# Substitutions in an antibody Fv modelled against a DUF2442 protein

The target is a bacterial DUF2442 domain-containing protein.

Target sequence: MGILALSADERVRDVRVSEDTLMVDLMDGRTISVPLVWYPRLFGGTAKQRSNWKVCAAGYGIHWPDLDEDLSTEGLLRGAPAPARSARRLTIRSRQRRKAR

Starting Fv: VH: QVQLVQSGAEVKKPGSSVKVSCKASGGTFSYRLLSWVRQAPGQGLEYLGWIHINEGWKKYNEKFKGRVTITADKSTSTAYMELSSLRSEDTAVYYCARPGSSSDGDDNPFRYWGQGTMVTVSS VL: DVVMTQSPLSLPVTLGQPASISCRSSQSLLLGNGNSALYWFQQRPGQSPRRLIYKASNRASGVPDRFSGSGSGTDFTLKISRVEAEDVGVYYCMQDWNLPMTFGQGTKLEIK

Backbone model:
Amino acid sequence: MGILALSADERVRDVRVSEDTLMVDLMDGRTISVPLVWYPRLFGGTAKQRSNWKVCAAGYGIHWPDLDEDLSTEGLLRGAPAPARSARRLTIRSRQRRKAR
Amino acid sequence: QVQLVQSGAEVKKPGSSVKVSCKASGGTFSYRLLSWVRQAPGQGLEYLGWIHINEGWKKYNEKFKGRVTITADKSTSTAYMELSSLRSEDTAVYYCARPGSSSDGDDNPFRYWGQGTMVTVSS
Amino acid sequence: DVVMTQSPLSLPVTLGQPASISCRSSQSLLLGNGNSALYWFQQRPGQSPRRLIYKASNRASGVPDRFSGSGSGTDFTLKISRVEAEDVGVYYCMQDWNLPMTFGQGTKLEIK
């Protein structure tokens, strides 16, 4: 349950990861939605690995232990995607894996 | 295995700056949040801030805002903490620390600690 | 800042006896999933701090089962069921709920 925020609070409240989208709810009620393909390690992971996230850095970070990936809410708000070369390669492999699912 | 090896002890005069390094080996450096913590002699632990290695974004304890700068060099797997306008109360052991992964059997934000760097500020 | 208050600050204990350390936060540390962003660290003399308990009650890998953590929200306890000589050191609680991360004052455990 979120609380009514009277000012900005960009600490993480909740995280949801789908096949193609990373959604992050902030403590102030905002939700950030970004393409998962921007984060090649998340995109290349299994649904179980993606769902195993932990809040870190006093609420300003998200850690995926199984994927050894950390993201910050500052980075999410600024929209700084992962390198295009890595994202392109992982996208190709993930399409092939989707057919096998 | 993750290891964090810090630079050696430093003696500084008031008003100067110090830059402490933290070289990481093992694990993934570029995709990690790394924190700095200090401990004055005979005192408790005090948090300084963190850096996201790959993104370059940082957050500092506001007590030190304007005096602390945290940076990283991905090519050498080394993080740095620089503290300026030094005062005698900045005398402390400075630690870098980073979180673990699921292969470590726990989810601790400070799973790995450097050995510490003593910084002494005296005239 | 979230203030973390430990009690006692000095804890002399007889070998083989239990020890208990209290930690109170000035604000609730509850996360949305019901866990508390509360951690315990041990610092042996001359060493870096090392992790002990995460999320209030979970022992870190390699920590002996004589250590246990409990509590939720604002009040937390670290217990050592039977103190051993190697347990000498300073114990810190820490919150990871908001910046700056803050530590308790430390509890110095000594063998009397």

Everything said here about binding comes from computed structures and computed outcomes, with nothing measured.

## H:K58T

The first mutant, H:K58T in CDR-H2, is predicted to bind better than the starting Fv. (H: and L: mark the heavy and light chains, target residues have no prefix, and each chain is numbered sequentially.) Neither lysine nor threonine keeps a consistent contact with the target, so the contacts do not explain the gain. A β-branched residue may suit the local backbone, but that is conjecture. This mutant becomes the template, the running best on which further substitutions are made.

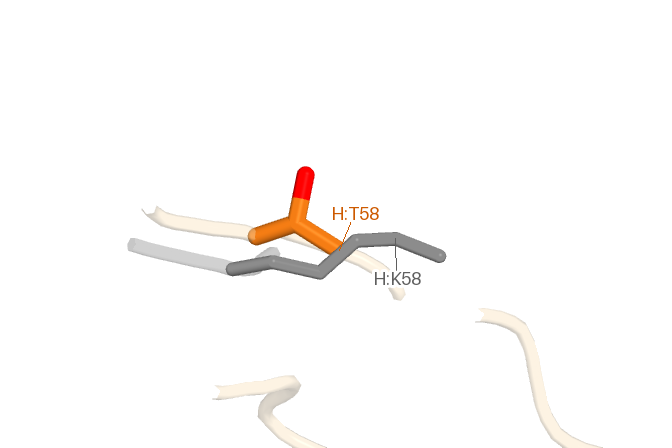
H:K58T, with the old side chain gray and the new one orange; target residues, blue in these close-ups, are too distant to appear here. Dashes in these pictures mark polar contacts in a single prediction; only those that persist from model to model count as bonds in the text.

## L:D96S

L:D96S, in CDR-L3, gives a predicted loss. The aspartate, which hydrogen-bonds to the A58 backbone in the starting Fv, only grazes A57, A58 and G59 in the template, and serine keeps just a light touch on A58. Yet the Fv shifts on the target: H:L33 loses its backbone hydrogen bond to D70, H:E55 loses its bond to the S72 backbone, and L:M101 leaves A57. The aspartate seems to help set the docking geometry, and it stays.

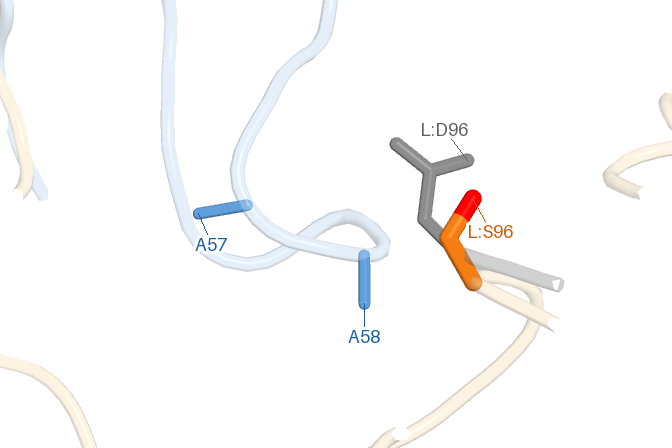
L:D96S beside target residues A57 and A58.

## H:E55T

H:E55T, in CDR-H2, is computed to be strongly unfavorable. In the template the glutamate hydrogen-bonds to both the backbone and the side chain of S72. With threonine the Fv cannot be placed reliably, so there are no new contacts to inspect. A carboxylate on a long arm is well suited to accepting bonds from an amide and a hydroxyl, and threonine is probably too short to stand in for it.

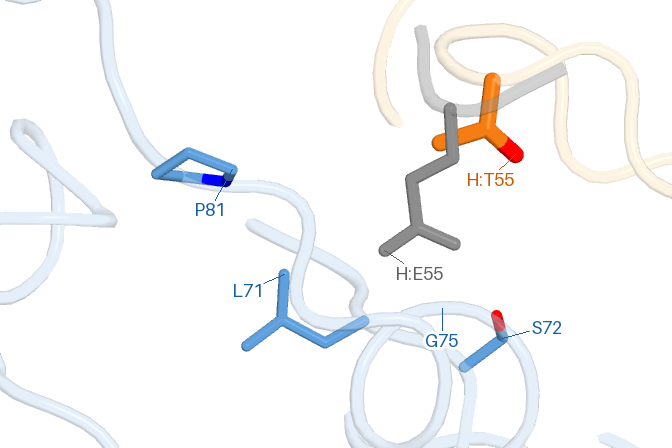
H:E55T with target residues L71, S72, G75 and P81.

## H:R32T

In CDR-H1, H:R32T brings a large predicted loss. The arginine hydrogen-bonds to H63, lies against H63 and D70, and forms a salt bridge with D70. The threonine mutant has no dependable binding mode. This part of the target is an acidic stretch of strand, D68 to D70, and a short neutral residue presumably lacks both the reach and the charge to complement it.

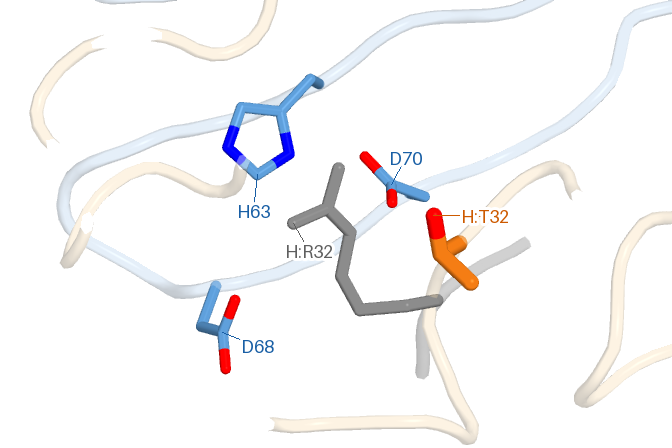
H:R32T near target residues H63, D68 and D70.

## H:R32S

At the same position, H:R32S is predicted to bind worse than the template. Serine merely brushes D70, with no salt bridge and no bond to H63. The surroundings adjust: the H:T28 backbone bonds to D68, H:N54 meets P83, H:L33 trades A57 for D70, and H:W57 leaves G75. These changes evidently do not make up for the arginine. Serine costs less than threonine, perhaps because a β-branch fits this site poorly.

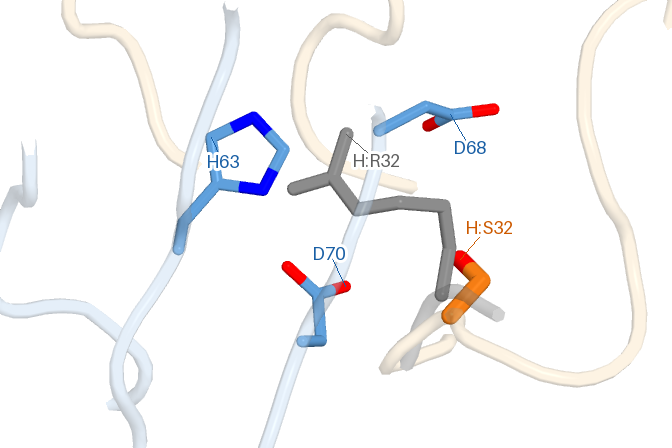
H:R32S and target residues H63, D68 and D70.

## L:W97Q

The CDR-L3 substitution L:W97Q is computed to be unfavorable. Tryptophan rests against R11 and hydrogen-bonds to it through the backbone, whereas glutamine only skims R11, A58 and G59. The neighboring L:N98 also loses its packing on R11, while H:R32 shifts its packing from H63 to D68 and H:L33 from A57 to D70. An indole offers arginine a broad, flat surface, which a flexible amide probably cannot replace. The template keeps its tryptophan.

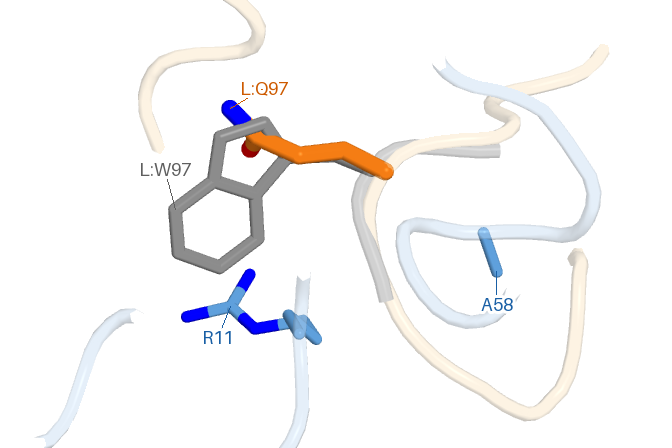
L:W97Q alongside target residues R11 and A58.

## H:Y31T

H:Y31T, in CDR-H1, leaves predicted binding about the same. Both residues pack against R41 and make the same backbone-to-backbone hydrogen bond with D70. Threonine adds packing on E69 and a bond to the D68 backbone, and H:R32 and H:L33 again move their packing to D68 and D70. The main chain may matter more here than the ring, or the new contacts may simply offset its removal. With no clear advantage, the substitution is not carried forward.

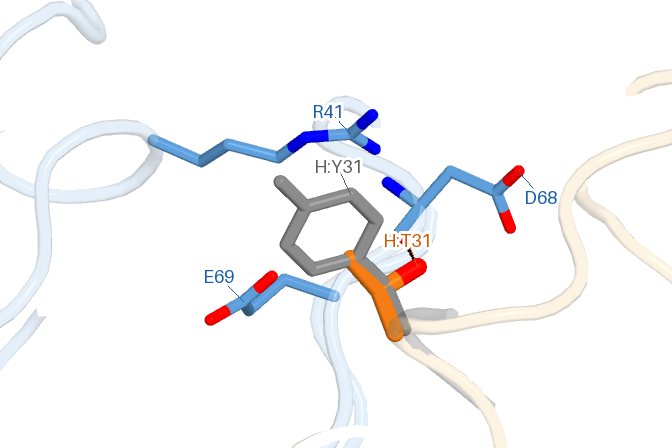
H:Y31T with target residues R41, D68 and E69.

## H:W57V and L:N98D

Combining H:W57V in CDR-H2 with L:N98D in CDR-L3 yields a predicted gain. The tryptophan covers E74, G75 and R78 on a target helix, while valine touches only E74. On the light chain, aspartate keeps the asparagine's packing on R11 and adds a salt bridge to it. Elsewhere H:E55 gains packing on S72 and H:L33 on D70, and H:R32 packs against D68 instead of H63.

The new charge pair, obtained with almost no change of shape, is an attractive explanation, but the smaller valine might also let CDR-H2 settle closer. Neither substitution is tested alone, so the credit cannot be assigned. Both enter the template.

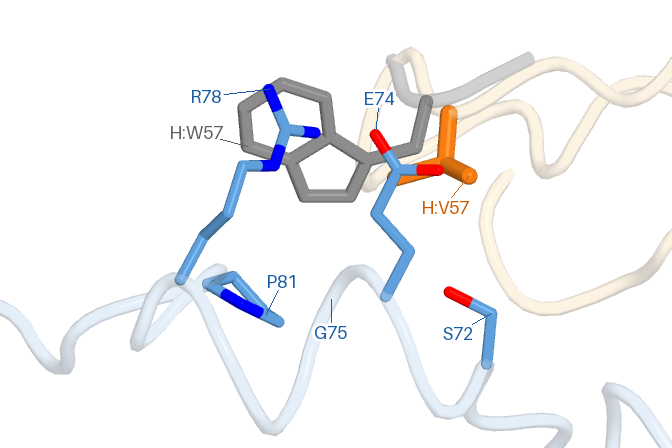
H:W57V among target residues S72, E74, G75, R78 and P81.

## H:R32G

On this template, H:R32G is predicted to bind worse. The arginine now forms salt bridges with D68 and D70 while still hydrogen-bonding to H63. Glycine retains only a glancing contact with D70, and the adjacent H:Y31 loses its backbone bond to that residue. Threonine, serine and glycine all fall short here, which suggests that the long, positively charged side chain is what counts.

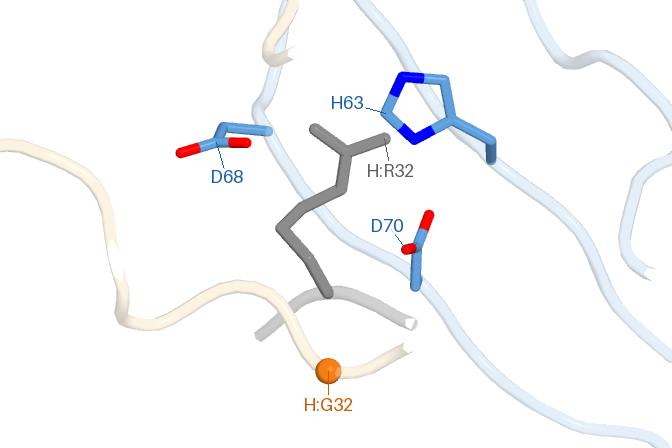
H:R32G facing target residues H63, D68 and D70.

## L:D96L

L:D96L produces a large predicted loss. In the current template the aspartate hydrogen-bonds to the A58 backbone, and with leucine no convincing complex emerges. Leucine branches at the same carbon as aspartate, but it is bulkier and its side chain cannot hydrogen-bond. Taken with the serine mutant, this points to a need for a compact polar group of particular reach beside the target's A57–A58 loop.

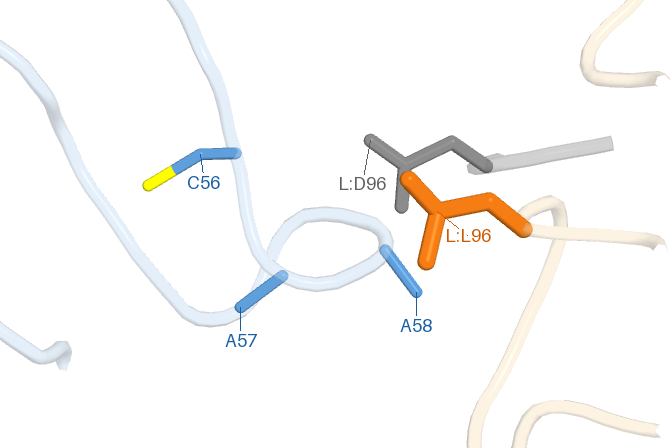
L:D96L next to target residues C56, A57 and A58.

## H:D107P and L:D96R

The double mutant carrying H:D107P in CDR-H3 and L:D96R is predicted to bind far worse. In the template H:D107 lies against K54 and L:D96 bonds to the A58 backbone; the mutant's position on the target is too uncertain to read contacts from. Proline removes an acid near a lysine and constrains the loop, while arginine reverses the charge and adds bulk at an already sensitive site. Either could be responsible, so the effect of proline alone remains unknown.

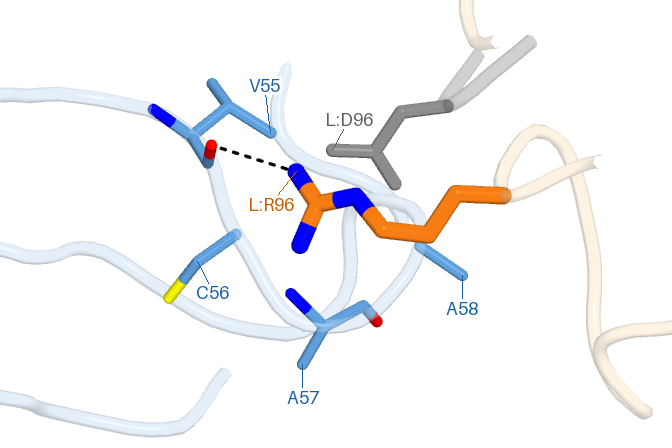
L:D96R with target residues V55, C56, A57 and A58.

## L:M101W

Further along CDR-L3, L:M101W is computed to be highly unfavorable. Methionine fits against A57 and A58, and the tryptophan mutant finds no well-defined docking. A slender, flexible side chain can mold itself around alanine methyl groups, close to the target's backbone. A rigid indole probably needs more room than the site offers.

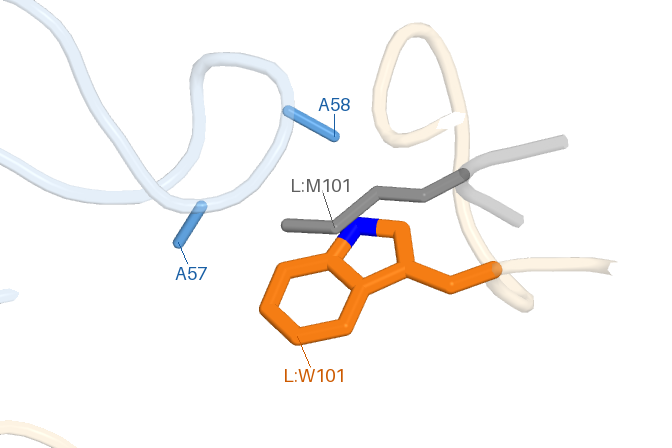
L:M101W beside target residues A57 and A58.

## H:R98K

H:R98K, at the base of CDR-H3, is computed to be roughly neutral. Arginine makes only marginal contact with D68, and lysine has no persistent contact with the target. The exchange preserves the charge and gives up little at the interface, which is consistent with the outcome. The template retains arginine.

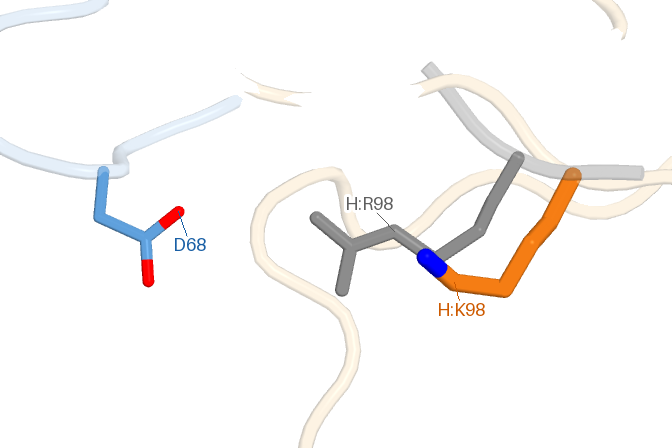
H:R98K and target residue D68.

## H:H52Y and L:L99R

Pairing H:H52Y in CDR-H2 with L:L99R in CDR-L3 results in a large predicted loss. The histidine hydrogen-bonds to the D70 backbone and packs against D70 and L71, while the leucine sits on A58 and Y60. The mutant gives no trustworthy arrangement of the complex. Arginine may be putting a charge on a largely nonpolar patch, or tyrosine may be too long for its site, and this mutant cannot separate the possibilities. Neither substitution is kept.

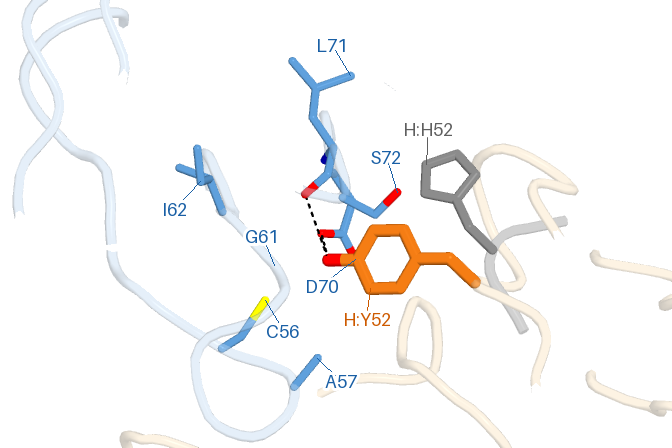
H:H52Y amid target residues C56, A57, G61, I62, D70, L71 and S72.

## H:K59I

With H:K59I in CDR-H2, the Fv is predicted to bind worse. Lysine forms salt bridges with E10 and E74 and leans on Y60, whereas isoleucine makes no lasting contact with the target. Lysine offers both a hydrocarbon stem for the ring and a charged tip for the acids. The shorter, branched isoleucine apparently serves neither role, and the template is unchanged.

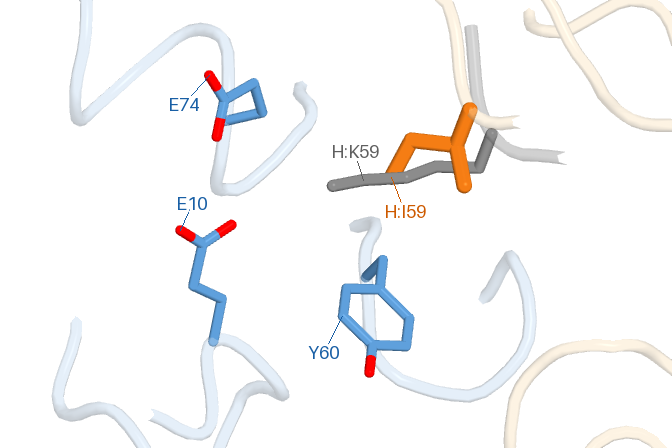
H:K59I with target residues E10, Y60 and E74.

## H:H52F

H:H52F, made alone, is computed to be favorable. Phenylalanine gives up the histidine's hydrogen bond to the D70 backbone, but keeps the packing on D70 and L71 and extends it to A57, G61 and S72. H:E55 gains packing on L71 and A80, while H:W50 leaves S72 and H:K59 loses its salt bridges to E10 and E74.

Fuller nonpolar packing seems to outweigh the lost polar contacts. Since a six-membered ring fits here, the earlier loss with H:H52Y and L:L99R more likely reflects the tyrosine hydroxyl, the arginine or both. H:H52F joins the template.

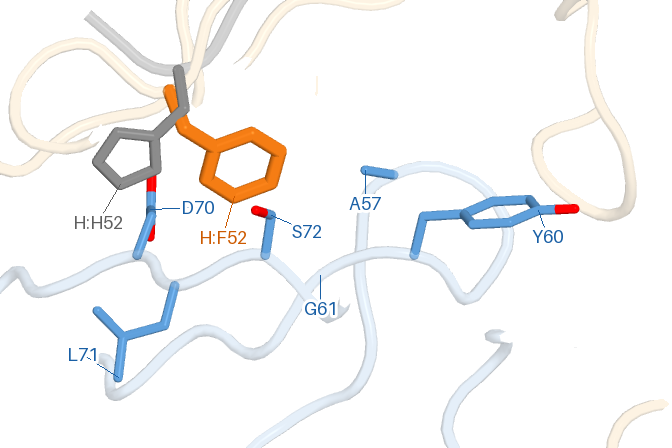
H:H52F surrounded by target residues A57, Y60, G61, D70, L71 and S72.

## The Fv with H:H52F, H:W57V, H:K58T and L:N98D

The best design of the series carries these four substitutions. It is predicted to bind far better than the starting Fv, and its interface is modelled with confidence.

Final Fv: VH: QVQLVQSGAEVKKPGSSVKVSCKASGGTFSYRLLSWVRQAPGQGLEYLGWIFINEGVTKYNEKFKGRVTITADKSTSTAYMELSSLRSEDTAVYYCARPGSSSDGDDNPFRYWGQGTMVTVSS VL: DVVMTQSPLSLPVTLGQPASISCRSSQSLLLGNGNSALYWFQQRPGQSPRRLIYKASNRASGVPDRFSGSGSGTDFTLKISRVEAEDVGVYYCMQDWDLPMTFGQGTKLEIK

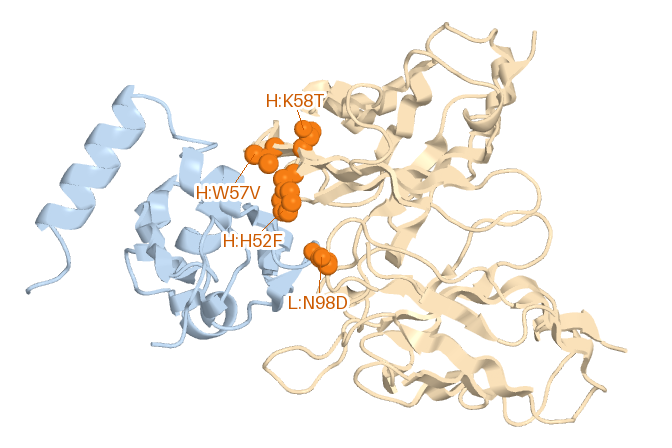
The whole final complex, with the target pale blue, the Fv pale orange and the side chains that differ from the start as orange spheres.

## What this target wants from a binder

The predictions favor a heavy chain that follows the target strand from D68 to S72. At the acidic end, the backbones of H:Y31 and H:L33 hydrogen-bond to D70, and H:R32 supplies a long cationic side chain for D68, D70 and H63. Further along, the preference is for a nonpolar ring at H:F52 and a carboxylate that reaches S72 at H:E55. H:Y31 tolerates threonine, and the peripheral H:R98 tolerates lysine.

Around A57, A58 and Y60, the models favor aspartate at L:D96, with moderately sized hydrophobic residues at L:L99 and L:M101. Tryptophan is preferred to glutamine at L:W97, and lysine to isoleucine at H:K59, although neither is a steady contact in the final complex. H:V57 and L:D98 are supported only as a pair, and the salt bridge to R11 does not persist in the final model. H:T58 is favored without any evident contact.

The predictions argue against shortening H:R32 or H:E55, replacing L:D96, or putting a bulky ring at L:M101. The combinations of H:H52Y with L:L99R and of H:D107P with L:D96R are also best avoided.